The binder covered a mostly helical face of the C-terminal domain of the RNA polymerase alpha subunit from Prevotellaceae, a surface where exposed aromatic rings lay among charged and polar side chains. The binder was a nanobody, numbered here sequentially along its chain, as is the target. All structures were models, and every verdict on stronger, weaker or unchanged binding came from computation rather than measurement.

Target sequence: MDKKTEIKDKIDHLISMVNQIEARQNELAGLLEEIKKSANDVLSETFNDPSIFTSIGNVKMSSKLRNILDANKIYTLEEASRYAYDFKKLRGVGNTTYKELLNILEKHSLIE

Starting nanobody: QVQLQESGGGLVQPGGSLRLSCAASGSNFSLYRVGWYRQAPGKQREPVAISDIGGSTAYAEPVKGRFTISRDNAQNKVYLQMNSLKPEDTAVYYCWLDGYSSFDRSWGQGTQVTVSS

Modelled complex:
């Protein structure tokens, strides 16, 4: 096998690998879109709930909790309820502050 | 990360109208909840109008019947038509986009709306 044929075979192999990577990237993008659509369908069932407009400014809470919500640009209880899993990861959020948020959300029927 | 840019704010007399627009860049936002919030001086930011992915709309009580949200998914734009404007509508208006996860939210920089004689 001459060097020209060997080089061509290596180029063809690299092109095949690039095509496989592109196909996998497209497949992942499609799966992400499907997951987002399914999540939106589930979450949209609560869209007509008036809690979507319950501002945290109208809810009694500790100054610490209010400051954390403001710093993270969370302005309604509905927003807070959707990001509850990430709330514990925020700076300054201990168990007391997290439990305060959960109690408020439960009182407003946004969680169980 | 999607970037949002508002336009169409300004000074208007009571009873007047304005149309805000918001352009999204970077991604198709057809699978996002989109909307408008506002923040008056000394107040917290609050929702004004929201359009869900399926085209359903919701409005804050003070603006019902006066404001209309619309979206153009093909152009990645959202609009707020504001009619019968009142001094109480004076605020910075923010375009907002929400992909229903903590890293899939975006806010615009805001556009000032002032309703005054």
């Amino acid at each position: 096998m001459d060097k020209k044929t060997e080089i061509k075979d290596k180029i063809d192999h690299l092109i095949s690998m690039v095509n496989q990577i592109e196909a996998r990237q497209n497949e992942l993008a499609g799966l992400l879109e499907e997951i987002k659509k399914s999540a939106n369908d589930v979450l949209s069932e609560t869209f007509n709930d008036p809690s979507i407009f319950t501002s945290i400014g109208n809810v009694k809470m500790s100054s610490k909790l209010r400051n954390i919500l403001d710093a993270n640009k969370i302005y309604t209880l509905e927003e807070a309820s959707r990001y509850a899993y990430d709330f514990k990861k925020l700076r300054g959020v201990g168990n007391t502050t997290y439990k305060e948020l959960l109690n408020i959300l439960e009182k407003h029927s946004l969680i169980e | 990360q999607v970037q949002l840019q508002e336009s169409g704010g300004g000074l208007v007399q009571p009873g007047g109208s304005l149309r805000l627009s918001c352009a999204a860049s970077g991604s198709n936002f057809s699978l996002y909840r989109v909307g408008w919030y506002r923040q008056a001086p000394g107040k917290q930011r609050e929702p004004v109008a929201i359009s869900d992915i399926g085209g359903s709309t919701a409005y804050a009580e003070p603006v019902k019947g006066r404001f209309t949200i619309s979206r153009d998914n093909a152009q990645n734009k959202v609009y707020l038509q504001m009619n019968s404007l009142k001094p109480e509508d004076t605020a910075v208006y923010y375009c907002w986009l929400d992909g229903y996860s903590s890293f899939d939210r975006s806010w615009g920089q805001g556009t000032q709306v002032t309703v005054s004689s």

Each step edited the current lead, initially this starting sequence, and was compared with it.

The first step combined D52L, S101R and R105T. The binder's Asp52 in CDR2 lay against the target's Ser44 and Phe47. In CDR3, Ser101 grazed target Tyr83, while Arg105 rested on that ring and hydrogen-bonded to the backbone of Asn72 and Lys73. The variant came out far behind in the prediction and could not be placed reliably. Threonine is probably too short to reach those backbone groups.

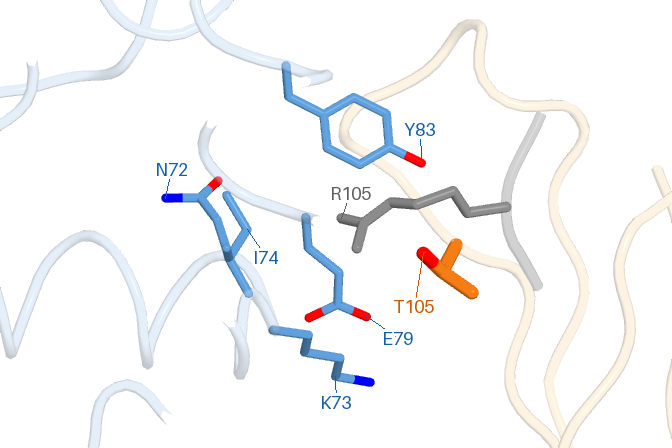
R105T, laid onto the earlier pose near target Asn72, Lys73 and Tyr83, with the old side chain gray, the new one orange and target residues blue. Dashes in these pictures mark polar contacts in a single prediction; the text goes by what most predictions agree on, which may be fewer bonds.

Next came L31Y, R33N and S101R. In CDR1, Leu31 touched the target's Glu33 and Lys37, and Arg33 lay on Phe47 and formed a salt bridge with Glu78, despite the nearby positive Arg82. Ser101 had only its light Tyr83 contact. The set was predicted to impair binding, and its pose was uncertain. Asparagine lacks arginine's reach and charge, one plausible cause.

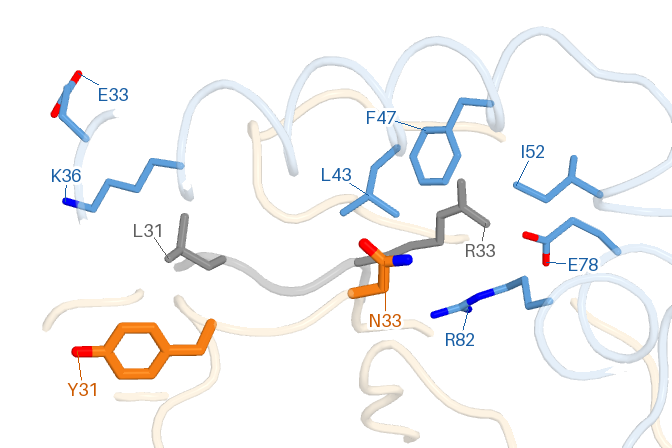
R33N and L31Y, with target Glu33, Phe47, Glu78 and Arg82.

D98S, Y100H and R105K all fell in CDR3. Asp98 bonded to the target's Arg82 and Tyr83, Tyr100 contacted Asn40, Leu43 and Arg82, and Arg105 held the backbone of Asn72 and Lys73. This was a poorer predicted binder, without a dependable pose. With three contacting residues changed at once, none could be singled out.

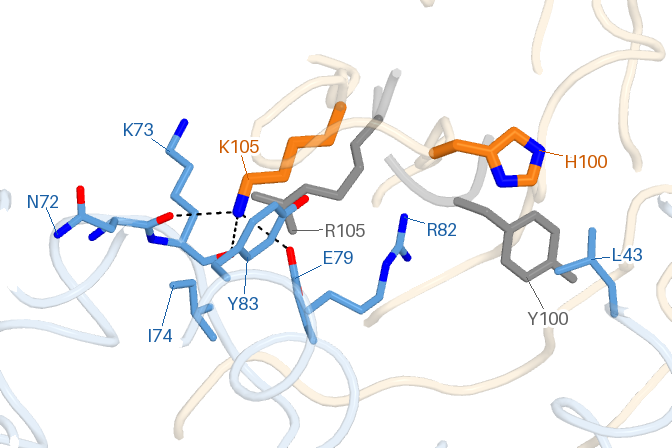
R105K and Y100H, with target Leu43, Asn72, Lys73 and Tyr83.

The following step tried I50L, D98E and R105H. Ile50 in CDR2 sat against target Phe47, Asp98 paired with Arg82, and Arg105 spanned Asn72, Lys73 and Tyr83. The result was inferior by the score, and no convincing arrangement emerged. Histidine, shorter and mostly neutral, may have been a weak substitute for arginine.

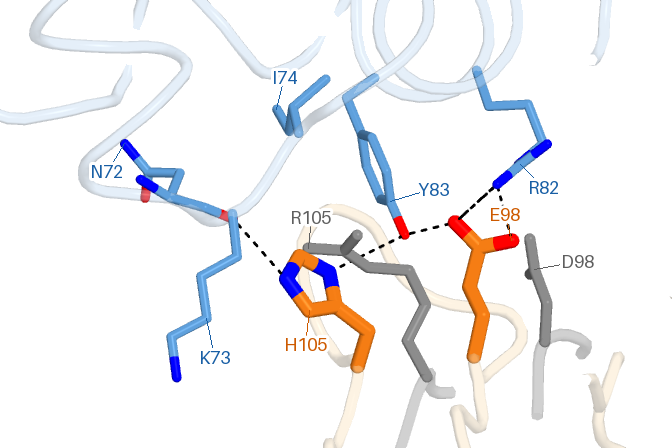
R105H and D98E, with target Asn72, Lys73, Arg82 and Tyr83.

R33T, D52G and Y100P altered all three loops. Arg33 and Asp52 shared the target's Phe47, and Tyr100 touched Asn40, Leu43 and Arg82. The variant came out behind in the prediction, its position unresolved. Every replacement was smaller, which probably removed contact surface, and proline may also have constrained CDR3.

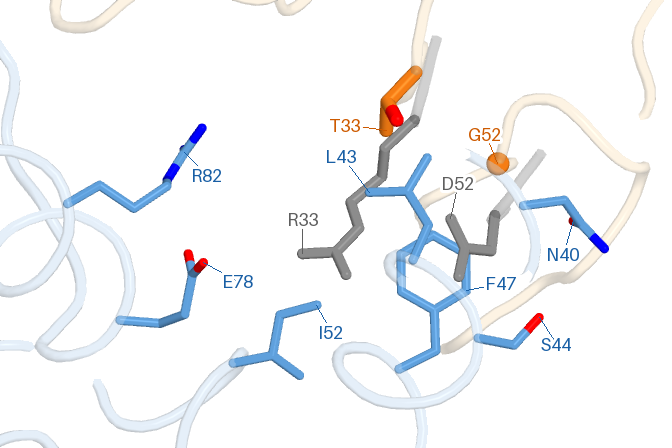
R33T and D52G, with target Ser44, Phe47 and Glu78.

Then came D52Y, Y59E and Y100I. Asp52 met target Ser44 and Phe47, Tyr59 skimmed Phe53, and Tyr100 lay by Asn40, Leu43 and Arg82. Predicted binding was about level, so the lead stayed. Tyr52 reached the target's Asn48 and the backbone of Asp49, Ile100 touched Leu43 and Phe47, and Glu59 remained peripheral. The binder's Ile50 and Ser56 left Phe47, so gains and losses may have cancelled.

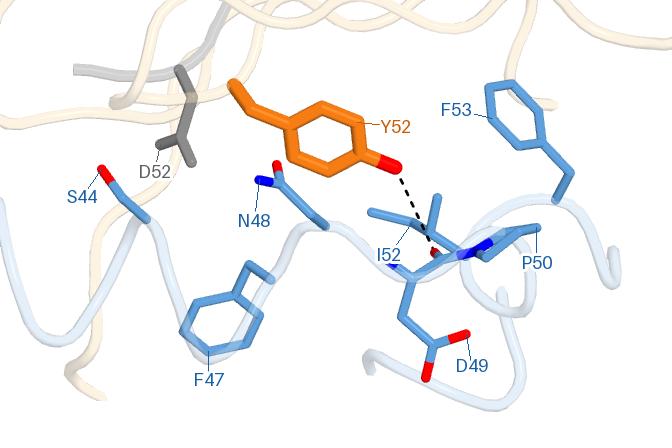
D52Y, with target Phe47, Asn48 and Asp49.

R33Y, D98F and D104Q replaced residues that formed salt bridges with the target's Glu78, Arg82 and Lys36, respectively. This made a much poorer predicted binder, with no trustworthy pose. Removing these charge pairs together while adding bulky rings was probably more than the interface could absorb.

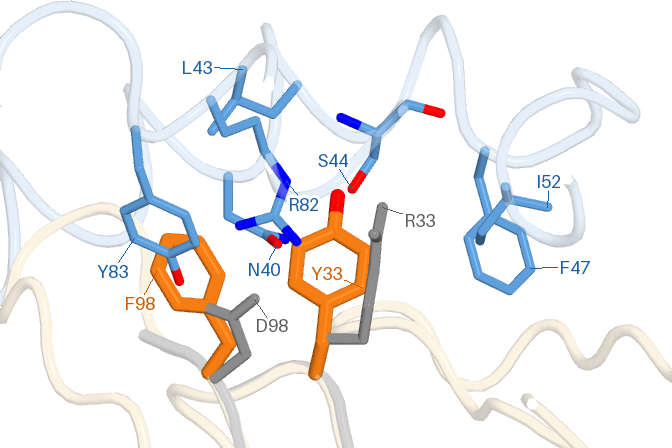
R33Y and D98F, laid onto the earlier pose near target Phe47, Arg82 and Tyr83.

Another step brought S56R, Y59R and S101A. Ser56 in CDR2 touched target Phe47, while Tyr59 and Ser101 only brushed Phe53 and Tyr83. The variant came out ahead in the prediction and became the current lead. Arg56 stayed on Phe47, Arg59 still skimmed Phe53, and Ala101 grazed Arg82. A long arginine could cover an aromatic ring better than serine, but some contacts elsewhere disappeared, and the model did not clearly explain the gain.

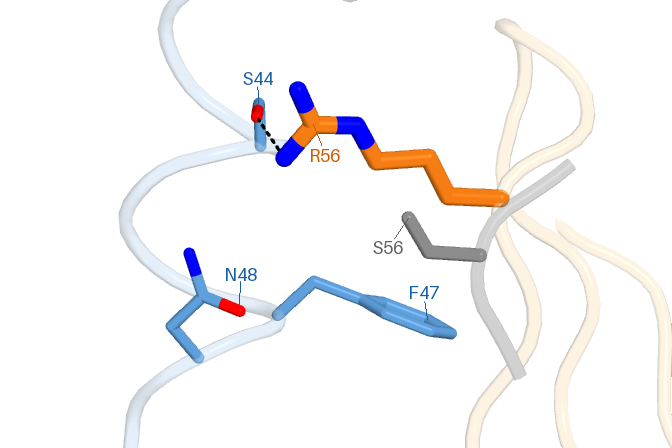
S56R, with target Ser44, Phe47 and Asn48.

T57E, A101T and R105K were tried on that lead. Thr57 and Ala101 had marginal contacts with target Phe47 and Arg82, whereas Arg105 hydrogen-bonded to Asn72, Lys73 and Tyr83. The edits were predicted to impair binding. Glu57 and Thr101 stayed marginal. Lys105 kept the Lys73 bond and gained a salt bridge with Glu79, but lost Asn72 and Tyr83. That suggested arginine's flat, branched tip mattered beyond its charge.

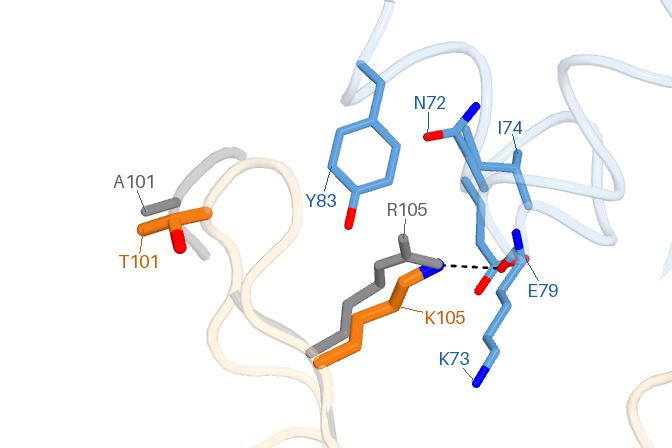
R105K and A101T, with target Asn72, Lys73, Glu79 and Tyr83.

D52L, D98E and F103L followed. Asp52 lay on target Phe47, Asp98 paired with Arg82 close to the negative Glu78, and Phe103 in CDR3 rested on Tyr83. This design was far inferior by the score. Glu98 kept the salt bridge, but both leucines made only glancing contact, and the binder's Ala58 and Ala60 came off Phe47 and Phe53. Looser packing around the target's rings was the likely cost.

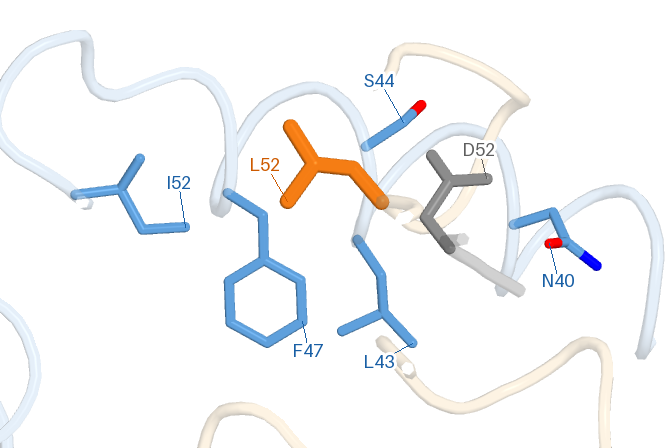
D52L, with target Ser44, Phe47 and Ile52.

The next pair was I53T and Y100K. In this lead, Ile53 of CDR2 touched the target's Leu43, and Tyr100 covered Val42 and Leu43. The variant fell far behind in the prediction. Thr53 merely brushed Asn40, Lys100 kept only Leu43, and the binder's Gly54 lost its backbone bond to Asn40. Polar replacements seemed ill suited to this greasy stretch of helix, especially a lysine near the target's Arg82.

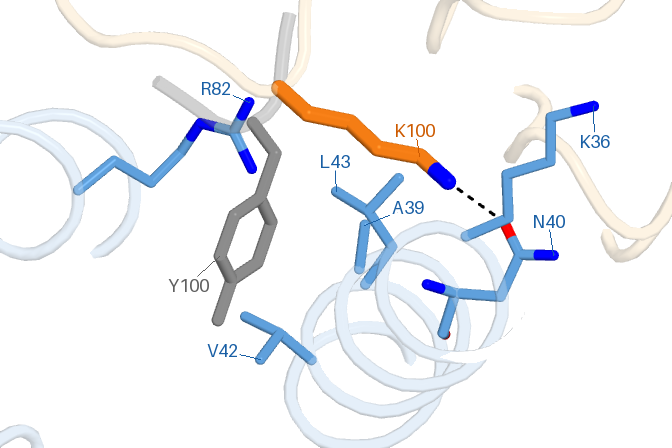
Y100K, with target Val42, Leu43 and Arg82.

D52N, R59Y and D98P changed residues that touched target Phe47, skimmed Phe53 and paired with Arg82, respectively. They were predicted to impair binding severely, and the complex could not be modelled with confidence. Proline may have distorted CDR3, although its effect was not separated from the others.

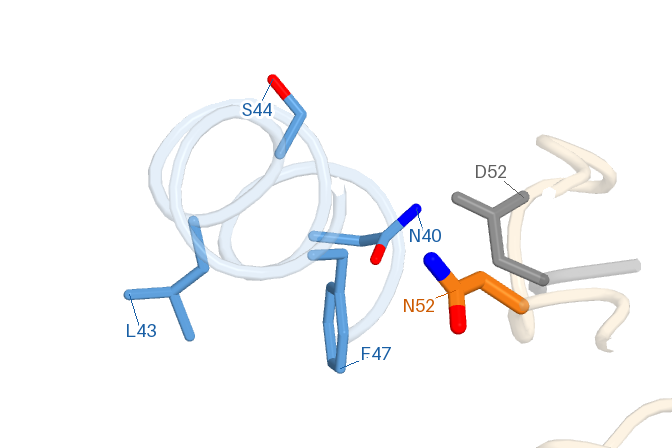
D52N, with target Asn40, Ser44 and Phe47.

L31F and D98Y introduced aromatic rings where Leu31 met target Lys36 and Asp98 sat between Glu78 and Arg82. The outcome was a far poorer predicted binder with no settled pose. As with D98F earlier, a large ring at position 98 may simply have lacked room.

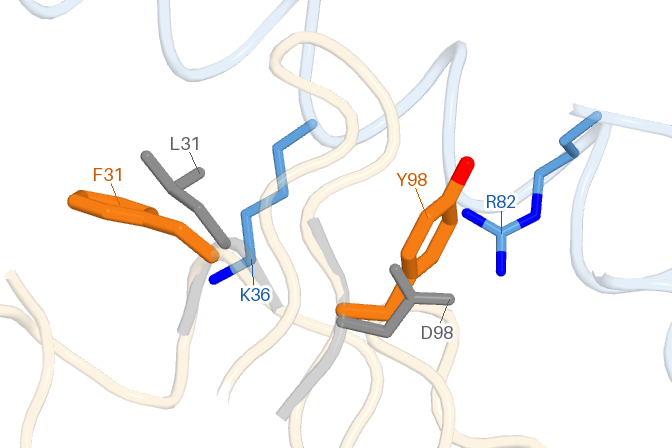
L31F and D98Y, laid onto the earlier pose near target Lys36 and Arg82.

I50L then reappeared, with A58K and S102L. Ile50 and Ala58 both contacted the target's Phe47 and Phe53, while Ser102 in CDR3 only skirted Arg82 and Asp86. The combination was superior by the score and became the current lead. Leu50 added Ile52, and Lys58 kept both rings. Leu102 settled against Ile74, Tyr83, Asp86 and Leu90, with a backbone hydrogen bond to Asp86. Filling that largely hydrophobic patch was the most plausible benefit, though no edit was tested alone.

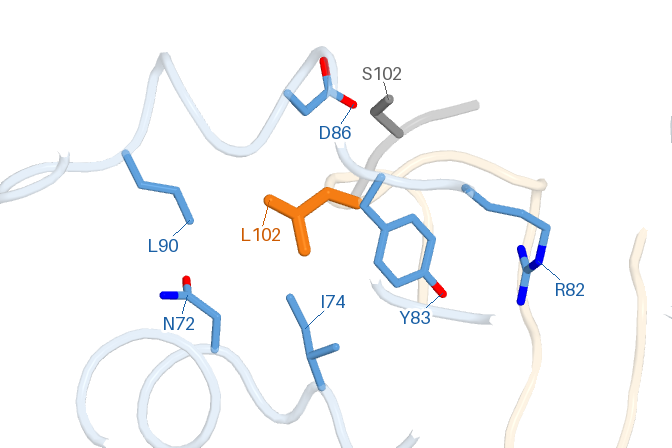
S102L, with target Ile74, Tyr83, Asp86 and Leu90.

Next were R59Y, Y100I and A101S. Arg59 skimmed target Phe53, Tyr100 touched Leu43 and Arg82, and Ala101 grazed Tyr83 and Asp86. The variant came out behind in the prediction. Tyr59 and Ser101 kept the same faint contacts, while Ile100 lay on Ala39, Val42 and Leu43 but missed Arg82. Since Y100I had earlier been part of a neutral set, the cause was unclear.

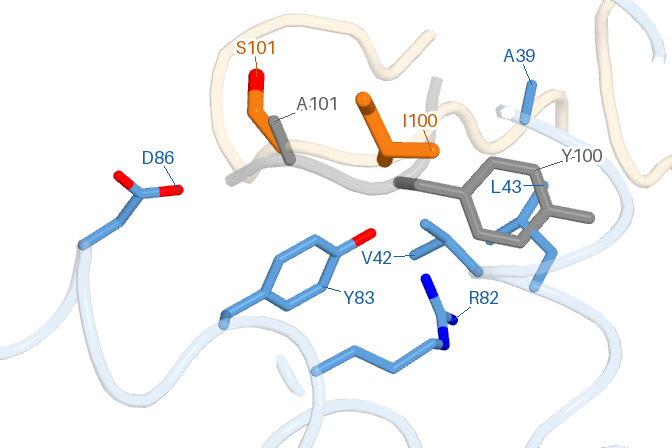
Y100I and A101S, with target Val42, Leu43, Arg82 and Tyr83.

L50Y, D52E and L102A came together. Leu50 sat among target Phe47, Ile52 and Phe53, Asp52 touched Phe47, and Leu102 filled the patch by Ile74 and Leu90. The design was greatly inferior by the score and had no reliable placement. Larger residues may have crowded Phe47, while alanine would leave the patch mostly empty.

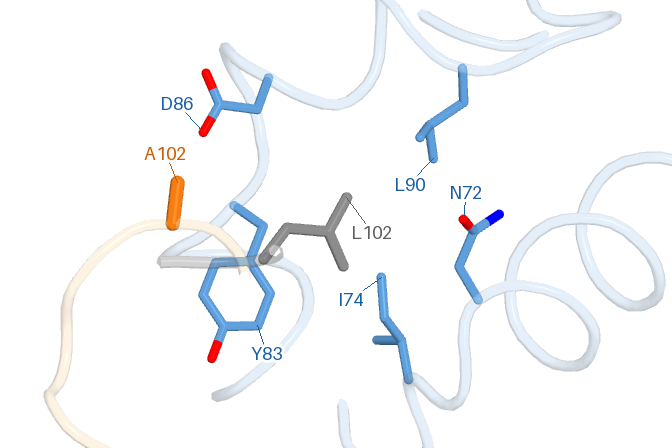
L102A, with target Ile74, Tyr83 and Leu90.

N28H and R105A changed a CDR1 residue without lasting target contact and the arginine that held Asn72, Lys73 and Tyr83. The pair was predicted to impair binding. His28 picked up the target's Leu32, but Ala105 made no stable contact. Losing the arginine's backbone bonds was the likely reason, consistent with the other replacements there.

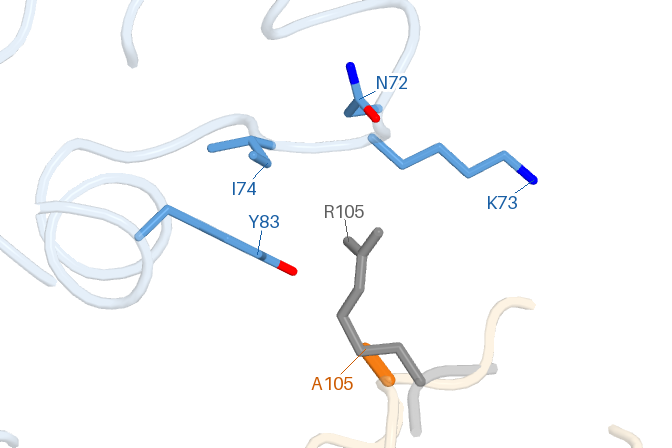
R105A, with target Asn72, Lys73 and Tyr83.

L31I and D98G were then tried. Leu31 touched target Glu33 and Lys36, and Asp98 paired with Arg82 and bonded to Tyr83. This was a better predicted binder and became the current lead. Ile31 moved to Lys37, with its backbone bonded to Asn40. Gly98 hardly contacted the target, but the backbone of neighboring Gly99 now bonded to Tyr83, and Arg33 gained a bond to the Leu43 backbone. The salt bridge was thus dispensable here. Glycine may have let CDR3 reseat, as serine and the larger replacements perhaps could not, though L31I may share the credit.

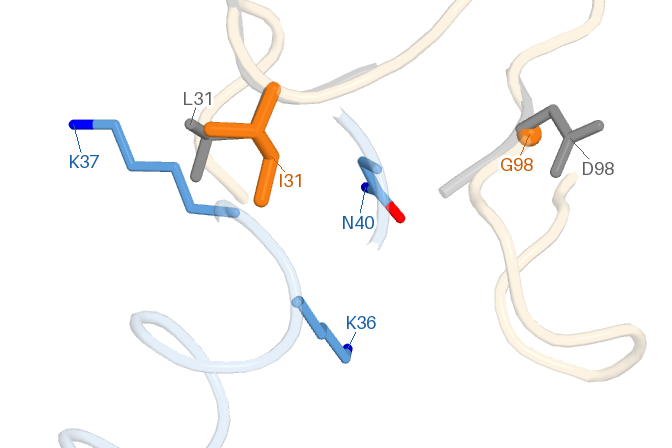
L31I and D98G, with the old binder laid onto the new pose near target Lys36, Lys37 and Asn40.

I53T and G99Y followed, where Ile53 touched target Asn40 and Gly99 made the backbone bond to Tyr83. The variant came out behind in the prediction. Tyr99 reached Lys36, Ala39, Asn40 and Arg82, but its Tyr83 bond was gone, Thr53 lost contact, and the binder's Ile31, Tyr100 and Asp104 each gave up an interaction. The ring seemed to gain its contacts at its neighbors' expense.

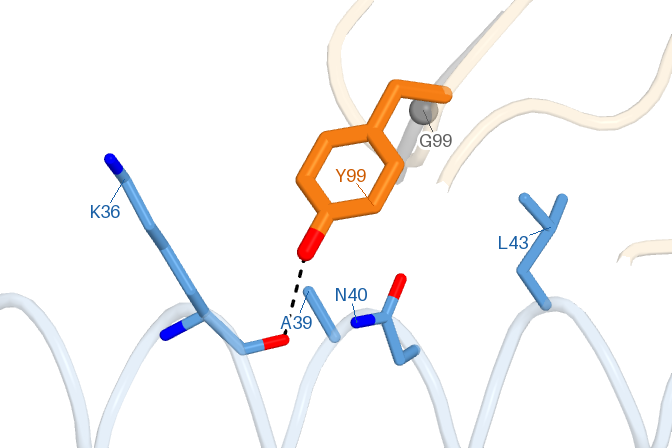
G99Y, with target Lys36, Ala39 and Asn40.

The best design overall carried L31I, I50L, S56R, A58K, Y59R, D98G, S101A and S102L. It was far superior to the start by the score, with moderate confidence in its predicted interface.

Final nanobody: QVQLQESGGGLVQPGGSLRLSCAASGSNFSIYRVGWYRQAPGKQREPVALSDIGGRTKRAEPVKGRFTISRDNAQNKVYLQMNSLKPEDTAVYYCWLGGYALFDRSWGQGTQVTVSS

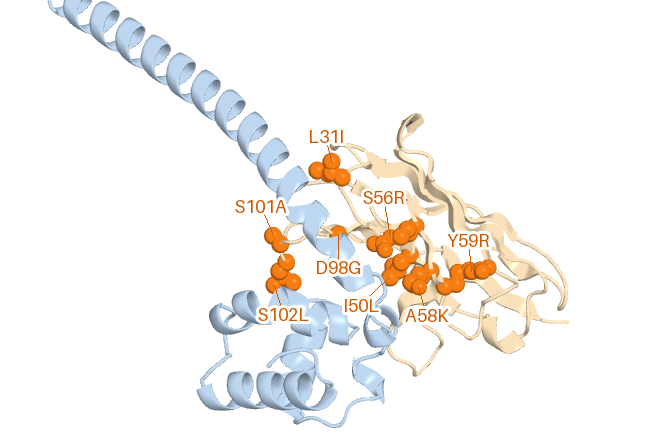
The whole final complex, with the target pale blue, the binder pale orange and side chains that differ from the start as orange spheres.

The predictions favored covering two hydrophobic areas of the target. Phe47, Ile52 and Phe53 suited the binder's Leu50, with the long side chains of Arg56 and Lys58 over the phenylalanines and a small Asp52 alongside. Ile74, Tyr83 and Leu90 suited a leucine at position 102. Along the target helix from Lys36 to Leu43, the preferred binder residues were isoleucines at 31 and 53, tyrosine at 100 and aspartate at 104 to pair with Lys36.

The models also favored keeping two arginines: Arg33, spanning target Phe47 and Glu78, and Arg105, bonding to the Asn72 and Lys73 backbone. The untested framework residues Tyr37, Arg45 and Trp107 surrounded target Tyr75, while Pro47 and Ala60 met Phe53. Glycines suited binder positions 98 and 99. Although inferred from grouped edits, the changes to avoid were replacing either arginine, putting rings at 98 or 99, adding polarity at 53 or positive charge at 100, and shrinking Leu102.